Designing a nanobody against a BolA-like protein

How can a nanobody grip a surface where nonpolar rings lie right beside charged side chains? This site on a eukaryotic BolA-like protein consists of a helix and nearby loops, mixing tryptophan, proline and alanine with arginine and glutamate. Covering nonpolar groups is generally favorable, but covering a charge strips away its water, a cost that a polar partner must repay.

The target sequence is: MFHGPRQAWVEARLRERFTPTHLEVVNESHGPKENESHFFACIVSEEFEGKKALDRHRLVNAALQNPDGTLPFHALRIAAKTPAQWDADSRVPPAPRCAGGDK

The starting nanobody is: QVQLVESGGGLVQPGGSLRLSCAASRSISSMFYVGWYRQAPGKERESVASHFRDGMIFYADSVKGRFTISRDNAKNTVYLQMNSLKPEDTAVYYCTTFSAARPEQSWGQGTQVTVSS

This is the structural model for those sequences.
């Protein structure tokens, strides 16, 4: 399975920022996986306690944004949960199917 | 589009050293990521060393303490210093980079490193 430099950086940055109890980063690129254009991130962290979904998304994007506010890839899909929320429901949305996404 | 040209490969005895160079056609100071991969015959391409814009550096466990990635922004060149070389380091070494603005990853054509007595 392709595991490129963007995925490695996203994983490391999110681990550093949120110290998650669960972290899953999935390459959801619409074209070749080597483009690393789209990611899904499932982040379970106490840092999300007391925050609404929109605020959690803002924190995650801020951790990965360039200084100009853009991402170093095209798009990010986020599931941001507290450990309590994860214990109650550990399902994540399946990755969208794309042309060429399954081999 | 950035073009990358690797050089510095060759035949070296075990315990020897080589310094690989990767010349870039555009400024590397603006690159989000610069790195080295290698591919041995019959094996998958693997990451060797990575240098991110935010200062993060990663090395494969098999090369930690022996290999050092560095860059010279004035010369638009990325280096891989390889010390204490072993036969298992034999591979084609590829330089790669991408910018933060758009995800066009660029790869060089590679340089052969052979460690053999």

All structures and outcomes here come from computation, and no affinity has been measured. Residues are numbered sequentially along each chain, without an antibody numbering scheme. Every mutation is in the nanobody, and each variant is made from and compared with the working design, the best one so far.

What does F52R in CDR2 do? Predicted affinity is lower, so the starting design stays. The binder's F52 rests against target P5 and W9, while the variant cannot be placed reliably on the target. A charged side chain is probably a poor partner for these two rings.

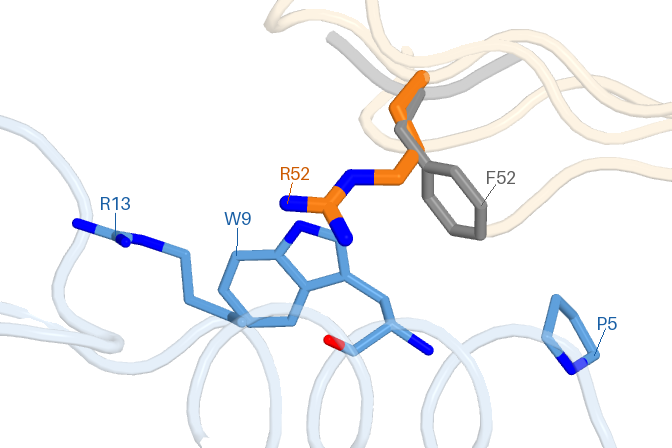
F52R is overlaid on the earlier design's pose, with the old side chain gray, the new one orange and target P5, W9 and R13 blue. Throughout, dashed lines are the polar contacts of just the one model drawn; a bond that most other predictions lack is treated as absent in the text.

How does Y33I in CDR1 fare together with D54L and F58P in CDR2? The set is computed to be unfavorable and is dropped. In the working design, Y33 touches target P5, D54 hydrogen-bonds to target W9, and F58 lies against target A12. The variant has no dependable pose. Leucine cannot supply that hydrogen bond and proline may distort the backbone, but no single mutation can be blamed.

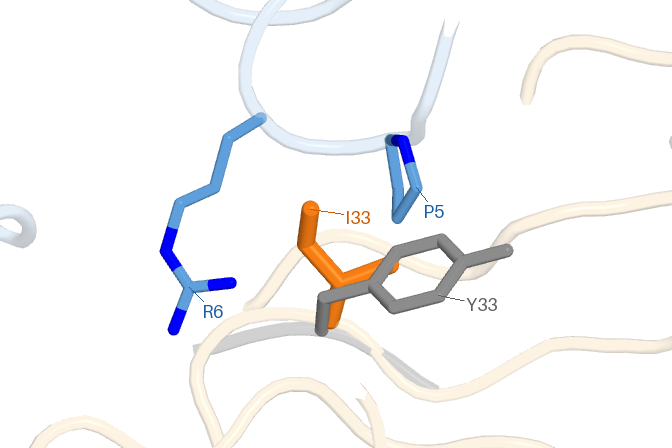
Y33I is superimposed on the earlier pose beside target P5 and R6.

What happens with F32Y, which adds a hydroxyl in CDR1? Predicted binding is essentially unchanged, and F32 is retained. Its ring contacts target W9 and P72. Tyrosine could offer a similar surface, although the variant's placement is too uncertain to show that it does.

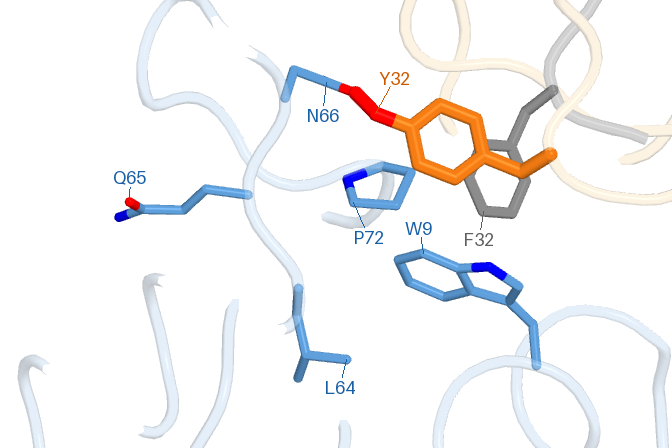
F32Y is shown with target W9, L64, Q65, N66 and P72.

What comes of F32L, M56I and R102G, one mutation in each CDR? The predicted effect is about neutral, and none is kept. The binder's L32 still touches target P72 but loses W9, and position 56 trades target A12 and R13 for E16. The G102 backbone hydrogen-bonds to target R6, which R102 only grazes. Framework residues Y37 and E44 gain hydrogen bonds to the target backbone at H3 and M1, while R53 loses its bond to target N66. These gains and losses may cancel.

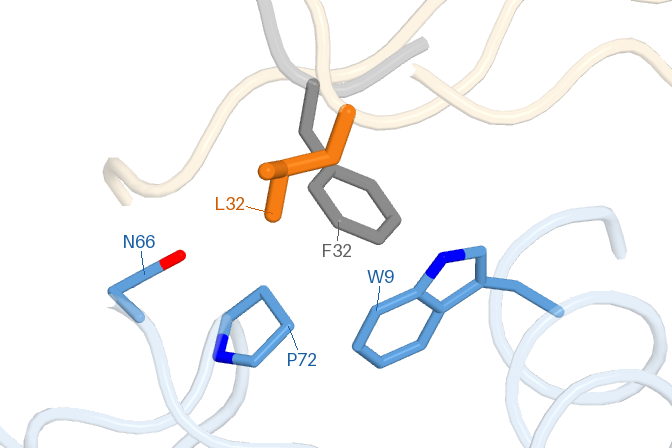
F32L appears beside target W9, N66 and P72.

What is the effect of P103T in CDR3? Predicted affinity is much higher, and this variant becomes the working design. The binder's P103 only brushes target R6, N35 and E36, and T103 has no consistent contact at this stage, so local contacts do not explain the gain. The pose shifts, however, bringing binder S47 and S50 against target P5 as F98 leaves it. Removing proline's backbone constraint may let the nanobody settle differently.

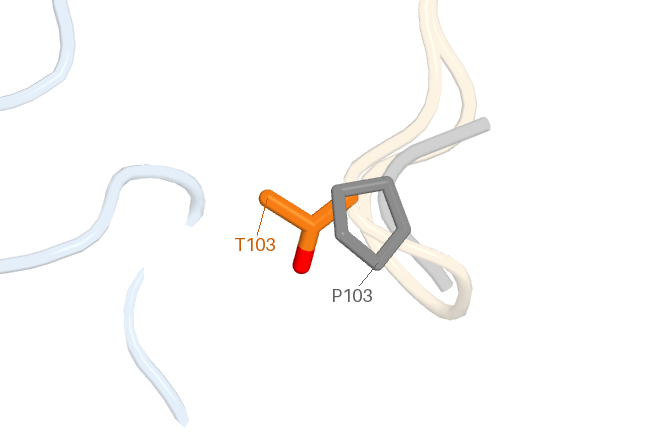
P103T is shown with the earlier binder overlaid on the variant's pose and no target residue near enough to draw.

How does Y33F combine with the CDR3 mutations F98L and A101G? Predicted binding is improved, and all three are carried forward. F33 keeps target P5 and adds R6, L98 keeps target R6 and adds P72, and G101 skims target N66, D68 and T70. CDR2 also adjusts: M56 exchanges target R13 for A8, and F58 exchanges target W9 and A12 for H3 and G4. Smaller side chains may allow a closer fit, though this comparison cannot divide the credit.

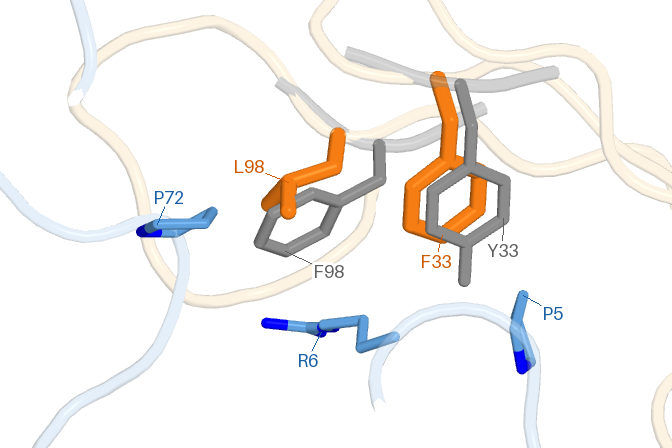
Y33F and F98L are drawn with target P5, R6 and P72.

What does F52S do to this design? Its predicted effect is negative, so F52 remains. Serine still touches target W9 but no longer reaches P5. Nearby, D54 loses its hydrogen bond to target W9, M56 loses target A8, and F58 loses target G4. A new bond from R53 to the backbone of target Q65 apparently does not compensate. Taken with F52R, this suggests that position 52 needs a sizeable nonpolar side chain.

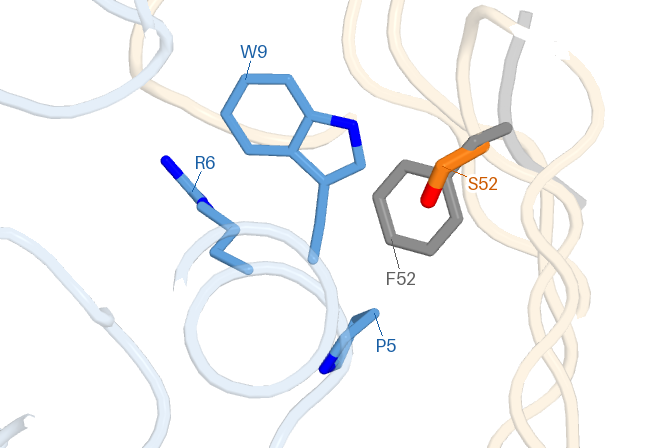
F52S is shown near target P5, R6 and W9.

How does F58Y compare? Predicted affinity is about the same, and the working design keeps F58. Both rings lie against target G4, P5 and A8, and tyrosine replaces packing against target H3 with a hydrogen bond to its backbone. Such a bond may only repay the cost of taking its partners away from water.

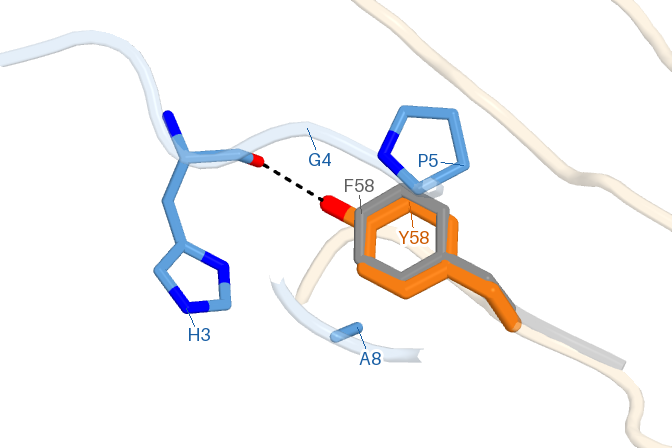
F58Y appears with target H3, G4, P5 and A8.

What follows from F33M, which exchanges a ring for a flexible chain? The mutation is computed to be roughly neutral and is not adopted. M33 keeps target P5 but loses R6, and binder F58 loses target H3. Covering the proline seems to matter more at position 33 than being aromatic.

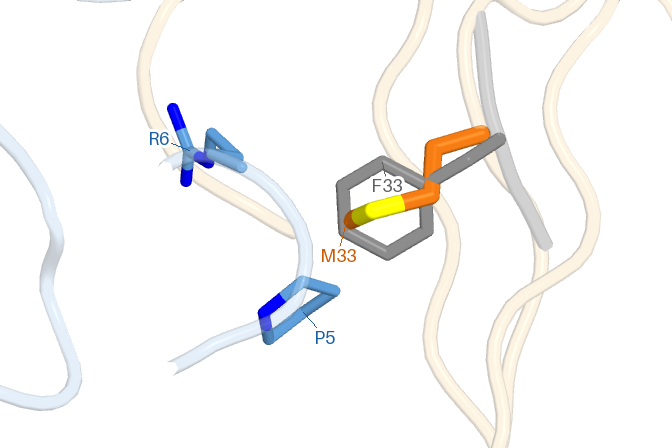
F33M is drawn beside target P5 and R6.

What happens when L98F restores the starting residue? Predicted binding is sharply reduced, so L98 stays. Leucine sits against target R6 and P72, whereas the variant yields no trustworthy pose. The larger, rigid ring may not fit the present arrangement. Earlier designs do accommodate F98, so the penalty may depend on the accompanying F33 and G101.

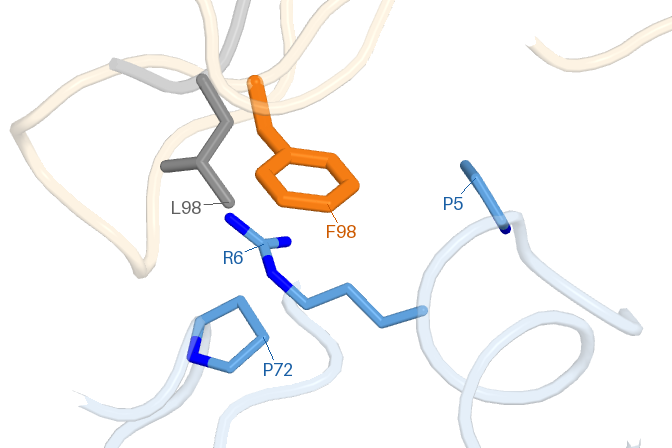
L98F is shown with target P5, R6 and P72.

How do F52M, R53S and M56R act together in CDR2? They are computed to be favorable, and all enter the working design. M52 preserves the contacts with target P5 and W9, consistent with a need for nonpolar bulk there. S53 has no lasting contact, but R53 by now only grazes target N66 and P67. R56 keeps target A12, gives up A8 and W9, lies along R13 and forms a salt bridge with E16. That bridge may outweigh repulsion from the target's R13, although its contribution is not isolated. Elsewhere, Y37 gains target F2, F58 gains target W9 while losing H3 and G4, and F33 loses target R6.

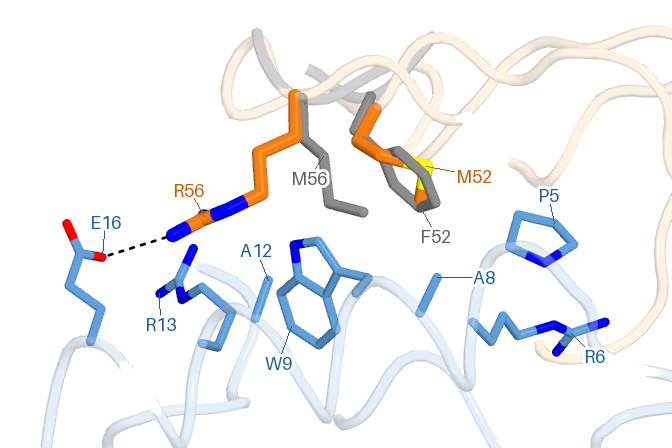
M56R and F52M appear with target P5, R6, A8, W9, A12, R13 and E16.

What results from F32L, R56I and T103E? Predicted affinity is far lower, and the variant, which has no reliable pose, is discarded. In the working design, T103 now nestles against target F73 and H74, hydrogen-bonds to H74 and makes a backbone hydrogen bond to target R6. A longer, charged glutamate may not suit that spot. Isoleucine also cannot reproduce the R56 bridge to target E16, and L32 may cover target W9 and P72 less fully. L32 and I56 both occur in an earlier neutral variant, which casts suspicion on E103, but that variant had no R56 bridge to lose.

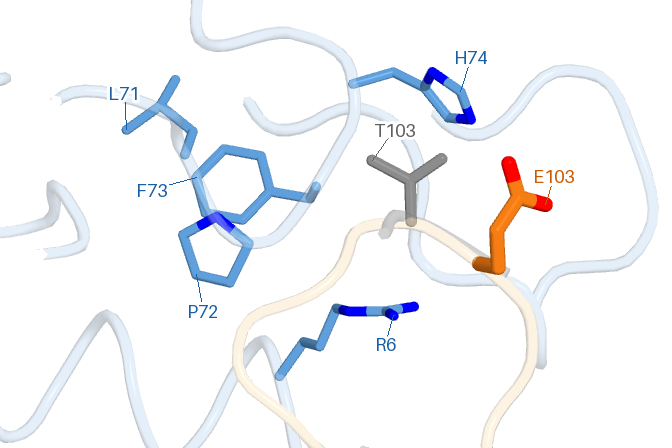
T103E is drawn with target R6, L71, P72, F73 and H74.

What about M52L, R56L and L98E? The predicted effect is strongly negative, and the working design stands. L52 keeps target P5 and W9, while L56 contacts target A8, W9 and A12 without the bridge to E16. E98 forms a salt bridge with target R6 but gives up leucine's packing against R6 and P72. Binder F33 and Y37 both lose target P5, and binder E44 comes near the like-charged target E34. The new ion pair seems unable to pay for these combined changes.

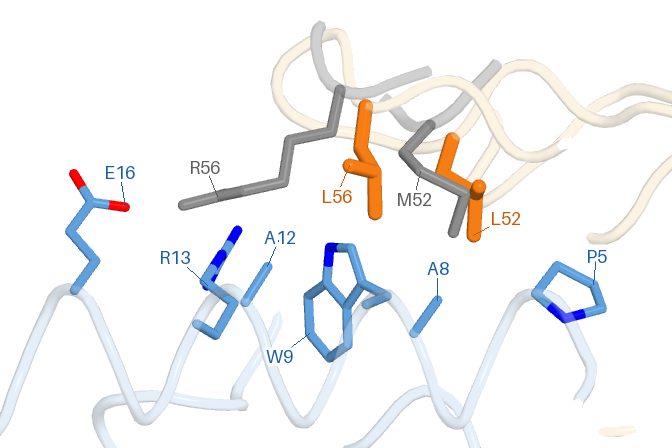
R56L and M52L are shown with target P5, A8, W9, A12, R13 and E16.

How does R102W in CDR3 fare alone? It is computed to be highly unfavorable, so R102 is kept. The arginine makes only glancing contact with target P72, and tryptophan finds no steady partner. The losses appear elsewhere: M52 leaves target P5, R56 leaves target A12, and L98 leaves target P72. The effect is probably indirect, perhaps through the shape of CDR3.

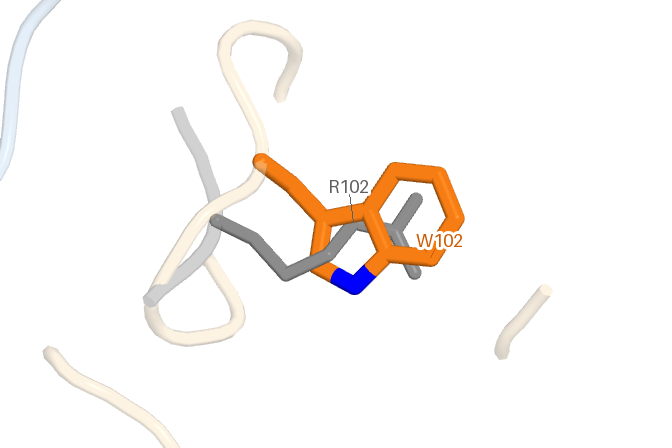
R102W is shown with no target residue close enough to include.

What do R56Y, F58L and R102T produce? Predicted binding is greatly reduced, and none is carried forward. Y56 touches target A12 but lacks the R13 contact and the E16 bridge. L58 contacts target P5 and A8, where phenylalanine spans A8, W9 and A12. T102 remains at the margin, near target L71 and P72, and F33 regains target R6. Losing the bridge and the broad ring plausibly contributes, but position 102 may also matter.

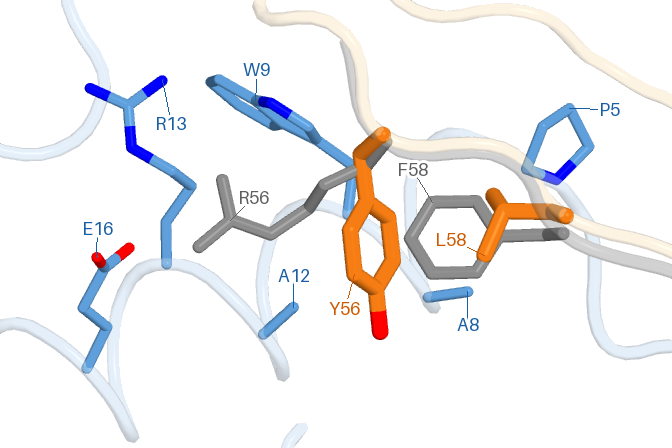
F58L and R56Y appear beside target P5, A8, W9, A12, R13 and E16.

What is the outcome of F33Y, L98M and T103P? Predicted affinity is much lower, and the working design is retained. The nanobody adopts a different pose, in which Y33 still touches target P5 but M98 meets target P5 and W9 instead of R6 and P72. P103 lies against target W9 and P72, without threonine's hydrogen bonds to target R6 and H74. Proline lacks both a hydroxyl and a backbone NH, and the earlier P103T result makes it a likely contributor.

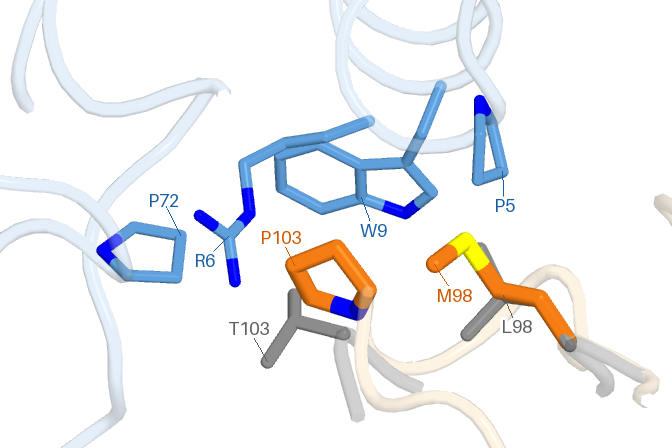
T103P and L98M are shown with target P5, R6, W9 and P72, with the earlier binder overlaid on the variant's pose.

The best design overall carries Y33F, F52M, R53S, M56R, F98L, A101G and P103T. Its predicted affinity is far higher than that of the starting nanobody, and its interface is modelled with confidence.

Its sequence is: QVQLVESGGGLVQPGGSLRLSCAASRSISSMFFVGWYRQAPGKERESVASHMSDGRIFYADSVKGRFTISRDNAKNTVYLQMNSLKPEDTAVYYCTTLSAGRTEQSWGQGTQVTVSS

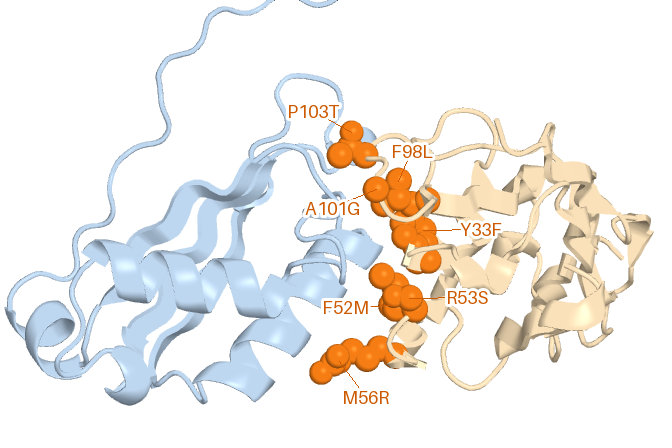
The final complex shows the target in pale blue and the binder in pale orange, with side chains that differ from the start as orange spheres.

The predictions favor nonpolar cover for the target's P5, W9 and P72 and the nearby alanines, supplied by binder F32, F33, M52, F58 and L98 with help from framework Y37. Phenylalanine and methionine both serve at positions 33 and 52, position 58 tolerates tyrosine, and position 98 prefers leucine to phenylalanine.

Around that core, the predictions favor matched polar partners. Binder D54 pairs with target W9 and R13, R56 with target E16, framework R45 with target E34, and Q105 with target R6. Threonine at 103, the clearest single predicted gain, ultimately engages target R6, F73 and H74.

The predictions argue against arginine or serine at 52, tryptophan at 102 and proline at 103. Less certainly, because the evidence comes from combined mutations, they also disfavor glutamate at 98 or 103 and the removal of R56. They favor keeping the nonpolar core covered over trading its packing for an extra polar bond.